The target is an XRE family transcriptional regulator from Rhodospirillales.

Target sequence: MSTTGDELLRAVNERMARLRLRQEDVAAACGCTQGHLSKVLKHKVKLARKTEVALRGWLGSADGSDGTDDAREARELVDRLVQGPAERRMQIMQLLRIIDGMAR

Starting binder: NPNELSEEEYIRELTRLMRYLIKEVAKIKSPRETFMMLVEDLKKTKDKNKKKLIIMLRFVVAEHSGKKEFFEIAERAVKENQ

Structure prediction before any mutation:
């Protein structure tokens, strides 16, 4: 079972793999050494608050999972999902109504 | 229709949308509160298609929370609604 810190580290690993980034570049952006970042990502050392804040900031950059990019991606997902049979469009509308009810 | 997603692609993309939406809800409601709302909605819902969505959403909330107990409850509901 993962914690919030484990979710963060998983997201960092996934983004580095997806974009083929080197650990040294991410470490430099986060203000720590490559060796320290490597140990954190392998769960060899505790995830310190300073490092956590830096990694969250790095993930939230304009090239990453920032809310503006996420919103555009979500709109693109909806556009693709509603193509085809009317049943799919109805299902997406129903999903959005469920979510809207929860977010109130 | 060349723009139409296959069923497998549709489910995959639907799940991606659900993850985004649940992440947004998590900014204003705890995973426990969200999960409990979905538990209540499932009890009240008669519509088979809506039930299916609620069941999928419970798994997405469980995934987001990382809480084993939510996974166990969600898995039980799938079996009961098969």
């Amino acid at each position: 079972m993962s914690t919030t810190g484990d979710e963060l580290l998983r997201a960092v690993n996934e983004r580095m793999a997806r974009l083929r980034l080197r650990q040294e570049d991410v470490a430099a952006a986060c203000g720590c050494t490559q060796g320290h970042l490597s140990k954190v990502l392998k769960h060899k050392v505790k995830l310190a608050r300073k490092t956590e804040v830096a990694l969250r900031g790095w993930l939230g950059s304009a090239d990453g999972s920032d809310g503006t990019d996420d919103a555009r991606e979500a709109r693109e997902l909806v556009d693709r999902l509603v193509q085809g049979p009317a049943e799919r469009r109805m299902q997406i509308m129903q999903l959005l109504r469920i979510i809207d009810g929860m977010a109130r | 229709n060349p723009n139409e997603l296959s069923e497998e692609e549709y489910i995959r993309e639907l799940t991606r949308l659900m993850r985004y939406l649940i992440k947004e809800v998590a900014k204003i409601k705890s995973p426990r509160e969200t999960f409990m709302m979905l538990v209540e909605d499932l009890k009240k819902t008669k519509d088979k298609n809506k039930k299916k969505l609620i069941i999928m959403l419970r798994f997405v909330v469980a995934e987001h929370s990382g809480k084993k107990e939510f996974f166990e409850i969600a898995e039980r509901a799938v079996k009961e609604n098969q």

All structures and binding effects here are computed, not measured.

## Design 1

K29R+D41Q seems to leave predicted affinity about the same as the starting binder's. In a binder loop, R29 keeps the lysine's hydrogen bond to the backbone of target M102 but no longer packs against that residue. Binder Q41, in helix 2, only grazes target I98 and M102. Neither change is kept.

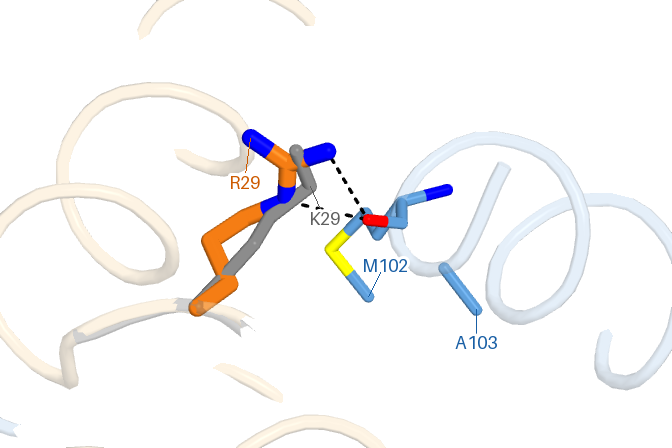
K29R beside target M102 and A103, with the old side chain gray, the new one orange and target residues blue. Only one of the repeated predictions is pictured each time, with dashes for its possible hydrogen bonds; some don't hold up in repeat predictions, and the text doesn't count them.

## Design 2

The expected effect of T34I+K67R is binding that is neither stronger nor weaker. Isoleucine in helix 2 rests against target M102 as threonine did, and binder loop position 67 makes no lasting contact either way. The starting binder remains the best design so far.

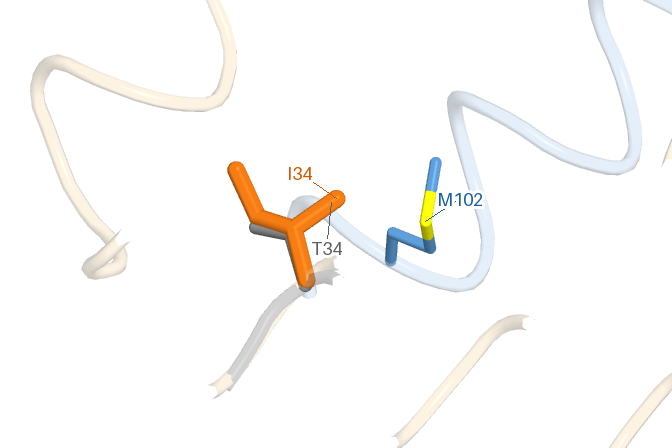
T34I beside target M102.

## Design 3

Owing to L21G+L53V, the modelled complex weakens greatly. Binder L21 in helix 1 lay against target L95, L96 and I99, and binder L53 in helix 3 against target Q91, Q94, L95 and I98. The variant cannot be placed reliably and is dropped. Smaller residues probably leave this largely hydrophobic surface underfilled, and glycine may also loosen the helix.

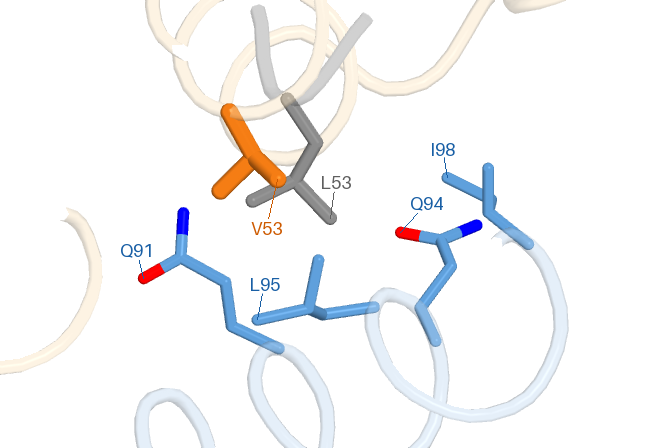
L53V laid onto the earlier pose, with target Q91, Q94, L95 and I98.

## Design 4

The L14W+K67I variant has far lower predicted affinity than the best design so far. Binder L14, in helix 1, lightly touched target L81, Q91, I92 and L95, while binder K67 had no stable partner. Tryptophan may be too bulky for that space, though there is no dependable pose to confirm it. Both changes are dropped.

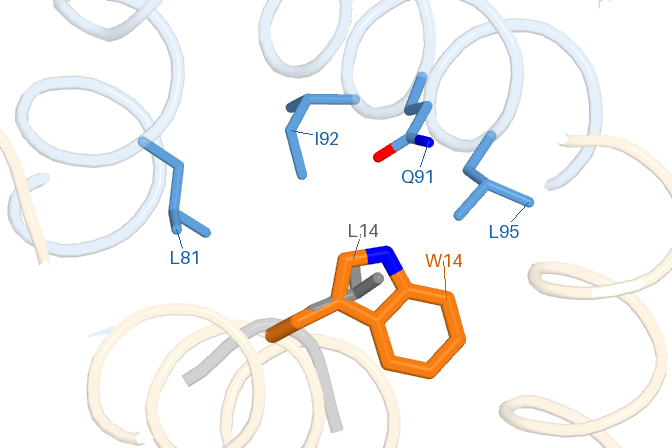
L14W among target L81, Q91, I92 and L95.

## Design 5

The predicted effect of Y20I+K29R+N49S is stronger binding. In helix 1, binder I20 keeps the tyrosine's contacts with target D70 and A74 and trades target A71 for E73. Nearby binder L17 gains target A74 and L77, so the smaller side chain may let the helices settle together, although binder E24 now approaches the like-charged target D70.

Binder R29 retains the backbone hydrogen bond to target M102, and binder S49 only brushes target Q91 and Q94. No change is isolated, and all three carry forward.

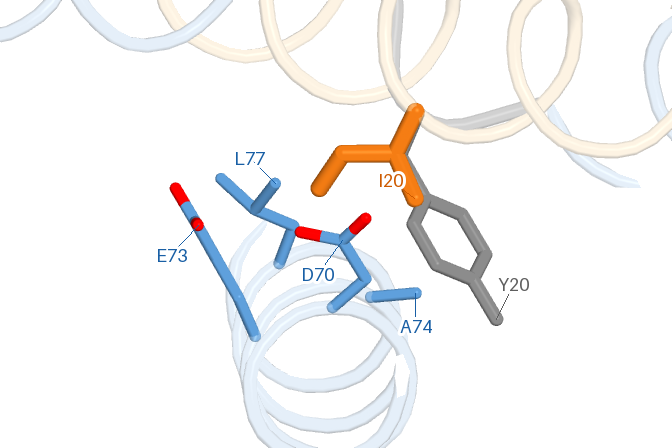
Y20I with target D70, E73, A74 and L77.

## Design 6

With L17D+L53T, the complex is predicted to weaken sharply. Binder L17 sat among target A74, L77, V78, L81 and L95, a nonpolar patch where burying a charge is probably costly. Threonine also offers less hydrophobic surface to target L95 and I98 than binder L53 did. No reliable pose emerges, and the pair is discarded.

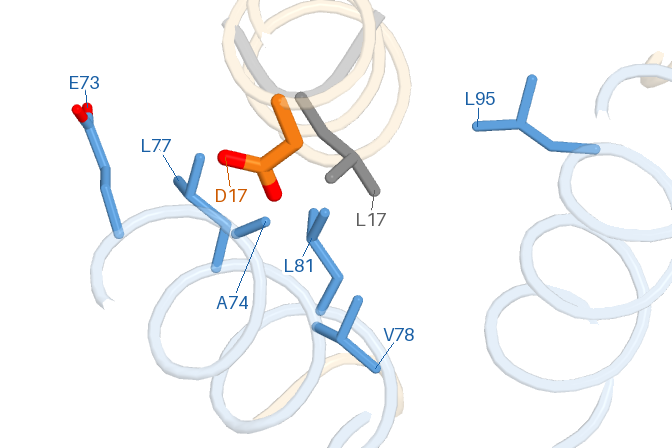
L17D laid onto the earlier pose, with target A74, L77, V78, L81 and L95.

## Design 7

Computed affinity for E8I+Y10Q+I20H is far below that of the best design so far. In helix 1, binder Q10 gives up the tyrosine's contacts with target L81 and Q91, meeting target P85 and R88. Binder H20 hydrogen-bonds to target D70 and E73 but leaves A74, and binder position 8 stays out of contact.

The pose shifts, breaking the links from binder L5 and E7 to target R88 and from binder R16 to target E73. New hydrogen bonds apparently cannot replace the lost packing, and nothing is kept.

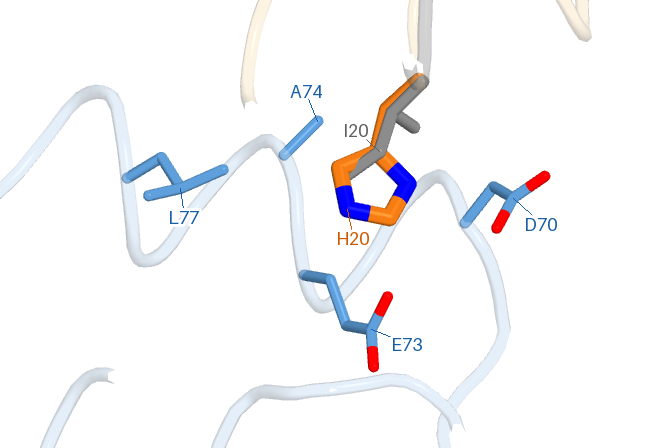
I20H with target D70, E73, A74 and L77.

## Design 8

S6T+D47E+L57I is expected to make binding much weaker. Binder loop residues S6 and D47 only skimmed target R88 and Q94, respectively, whereas binder L57 in helix 3 pressed against target L95 and I98. Isoleucine branches nearer the backbone and may fit poorly there, but without a trustworthy pose the cause stays open. The changes are dropped.

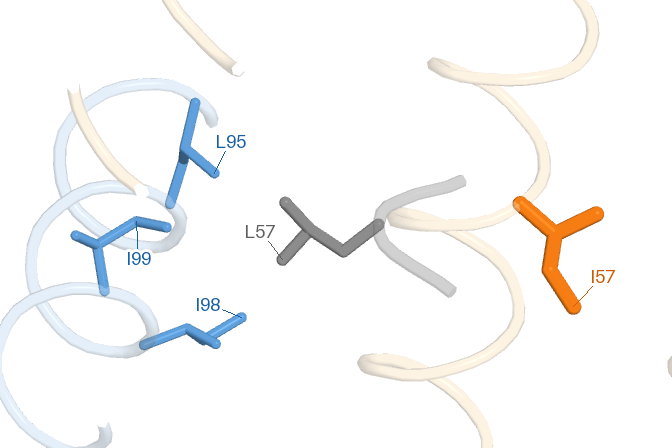
L57I laid onto the earlier pose, with target L95, I98 and I99.

## Design 9

With L5I+E7K+I22L, the modelled complex holds about as before. Binder I5 keeps its backbone hydrogen bond to target R88 but leaves target L81, and binder K7 forfeits the salt bridge to that arginine. Binder L22 now sits against target I99. Other contacts come and go, so gains may offset losses. The best design so far is unchanged.

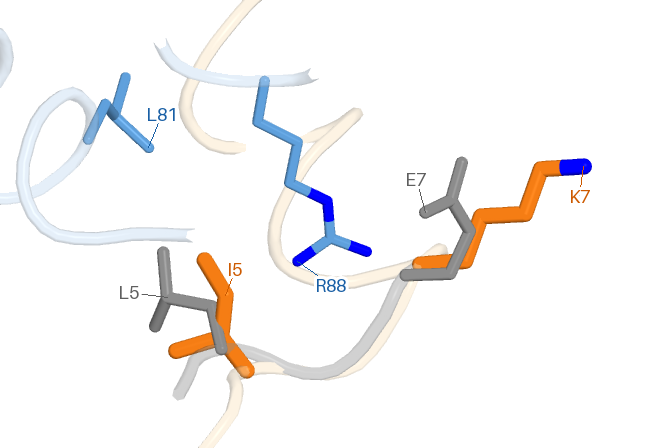
L5I and E7K near target L81 and R88.

## Design 10

The E4I+T34M variant shows higher predicted affinity than the best design so far. In the binder's opening loop, I4 lies against target G84, replacing the glutamate's contact with target P85 and salt bridge to R88. Binder M34 meets target M102, as threonine did.

Binder L5 gains target R80, binder V25 gains target M102, and binder E24 is no longer close to target D70, though binder K50 loses target Q94. Better packing at either site could explain the gain. Both changes carry forward.

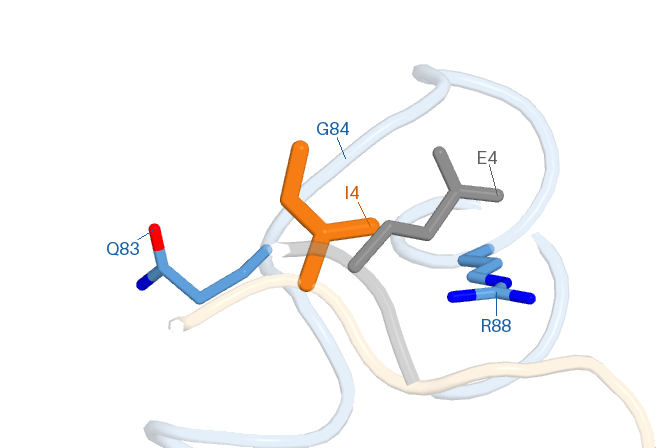
E4I with target Q83, G84 and R88.

## Design 11

The computed effect of Y10T+I20E+E33V is much weaker binding. Binder T10 reaches target R88 but not L81 or Q91, and binder E20 replaces packing with a negative charge near target E73. Binder V33 hardly meets the target, while binder I4 and L5 lose their packing. Repulsion and the missing aromatic ring plausibly both contribute, and the variant is set aside.

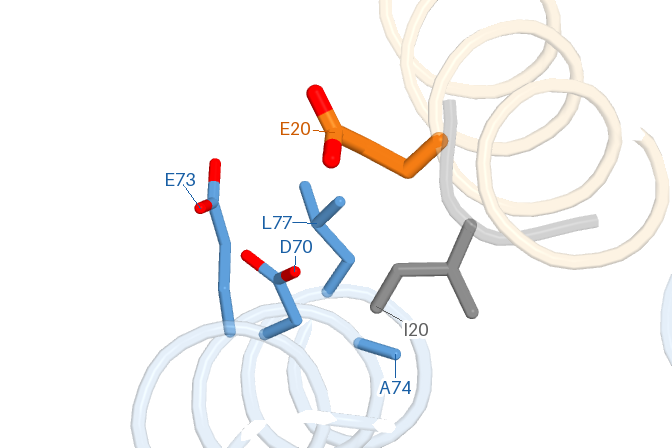
I20E with target D70, E73, A74 and L77.

## Design 12

After R16A+K68Q, the complex is predicted to stay about as stable. Alanine in helix 1 still touches target L77, suggesting that the arginine's charge adds little here. Binder position 68, in helix 4, has no steady target partner. Neither change is kept.

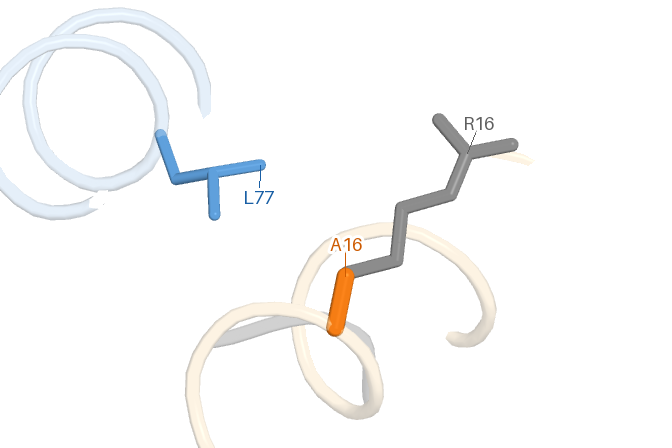
R16A beside target L77.

## Design 13

S30T+M34I+H64Y appears to match the best design so far in predicted affinity. Binder I34 maintains the contact with target M102, so methionine seems dispensable at this binder position. Binder T30 loses a faint contact with target A28, and binder position 64 stays off the interface. None is adopted.

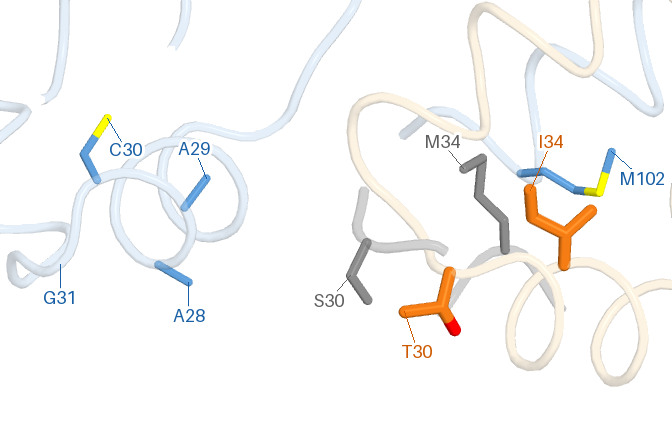
M34I and S30T with target A28, A29, C30, G31 and M102.

## Design 14

K52M+F59G is expected neither to strengthen nor to weaken binding. Both positions are in binder helix 3, and neither had a lasting target contact. The new methionine just reaches target Q91, apparently too lightly to matter. The pair is not kept.

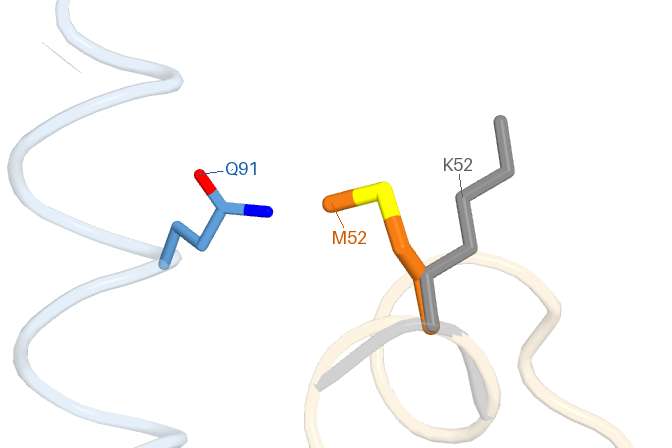
K52M near target Q91.

## Design 15

With S30T+I54L, the modelled complex remains about as strong. Binder L54 in helix 3 turns a glancing contact with target I98 into fuller packing, and binder K50 regains target Q94, while binder T30 has no partner. The added contacts bring no clear benefit, and the best design so far stands.

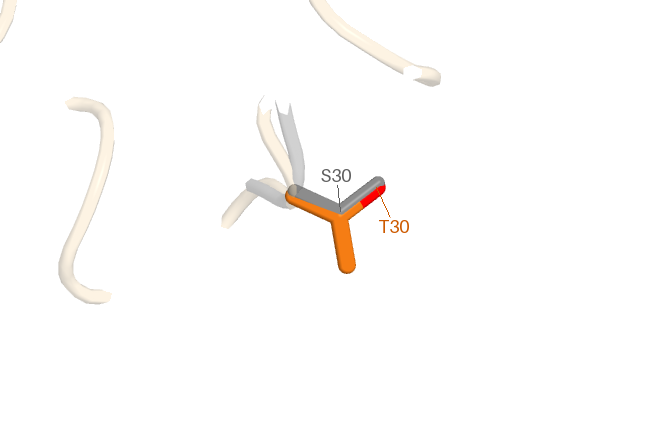
S30T, with no target residue close enough to draw.

## Design 16

Predicted affinity for L17I+I28E is lower than for the best design so far. Binder I17 keeps target L77, V78 and L81 but misses A74 and L95. At the end of helix 1, binder E28 loses the isoleucine's contacts with target D25 and A103. Binder I4 and L5 also lose packing. Either change could be responsible, and both are dropped.

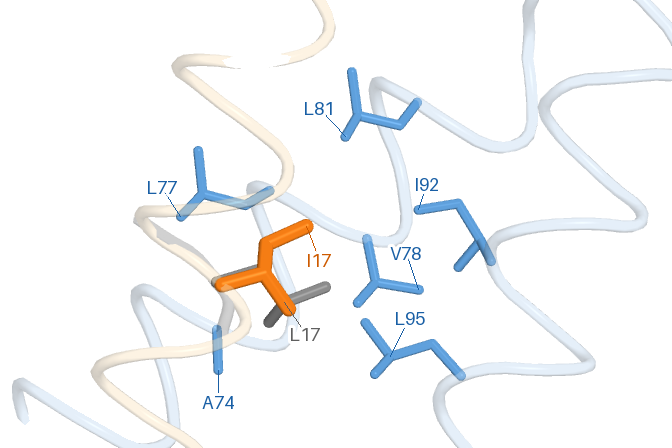
L17I among target A74, L77, V78, L81, I92 and L95.

## Design 17

I11K+K52M has little computed effect on binding. Binder position 11, in helix 1, engages the target with neither side chain, and binder M52 again only brushes target Q91. Neither change carries forward.

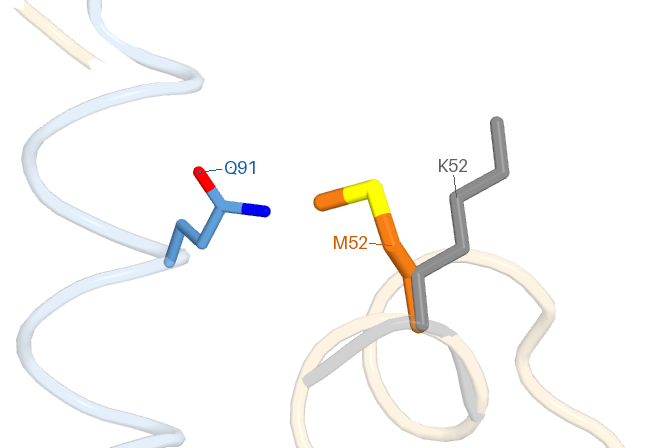
K52M beside target Q91.

## Design 18

With D41Q+K79R, the predicted complex holds much as before. Binder Q41 skims target I98 and M102, where aspartate skimmed only the former, and binder position 79 in helix 4 stays out of contact. Neither change is kept.

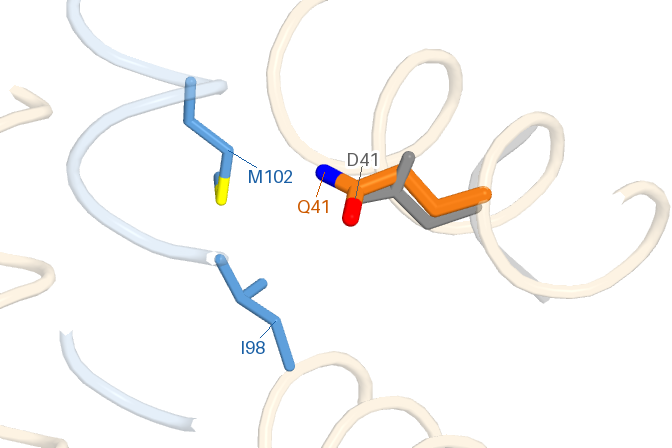
D41Q near target I98 and M102.

## The final design

Design 10 is the best overall. It carries E4I+Y20I+K29R+T34M+N49S, has a confidently modelled interface, and is predicted to bind more strongly than the starting binder.

Final sequence: NPNILSEEEYIRELTRLMRILIKEVAKIRSPREMFMMLVEDLKKTKDKSKKKLIIMLRFVVAEHSGKKEFFEIAERAVKENQ

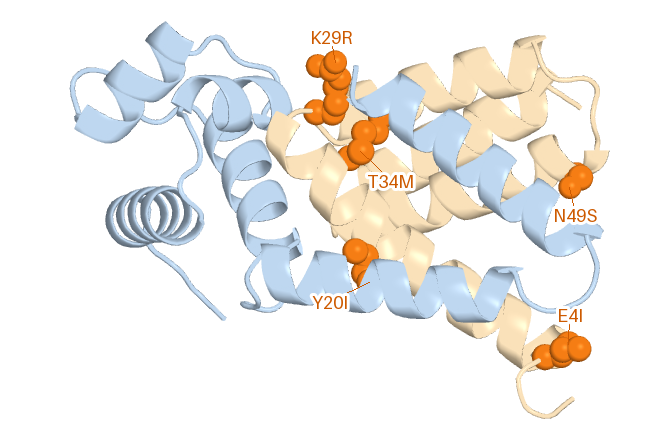
The final complex, with the target pale blue, the binder pale orange and side chains that differ from the start as orange spheres.

## What this target wants

The predictions favor a hydrophobic core, with binder L17 and L21 covering the target surface around L77, V78, L81, L95 and I99, and binder L53 and L57 covering target L95 and I98. Every design that replaces one of these leucines fares worse, even with isoleucine, though always alongside other changes.

Around that core, they favor tyrosine at binder position 10, for packing and a hydrogen bond to target Q91, and a compact nonpolar residue at binder position 20, beside target D70, E73 and A74. Binder I4 and I28 supply nonpolar contacts at the edges. Binder V25, M34, M37 and L38 surround target M102, with isoleucine also tolerated at position 34. Salt bridges join binder E13 to target R80 and binder K23 to target D70, though neither is tested directly.

On the binder, the predictions argue against shrinking the core leucines or making them polar, placing acids at positions 17, 20 or 28, adding bulk at 14, and replacing Y10 with a smaller polar residue.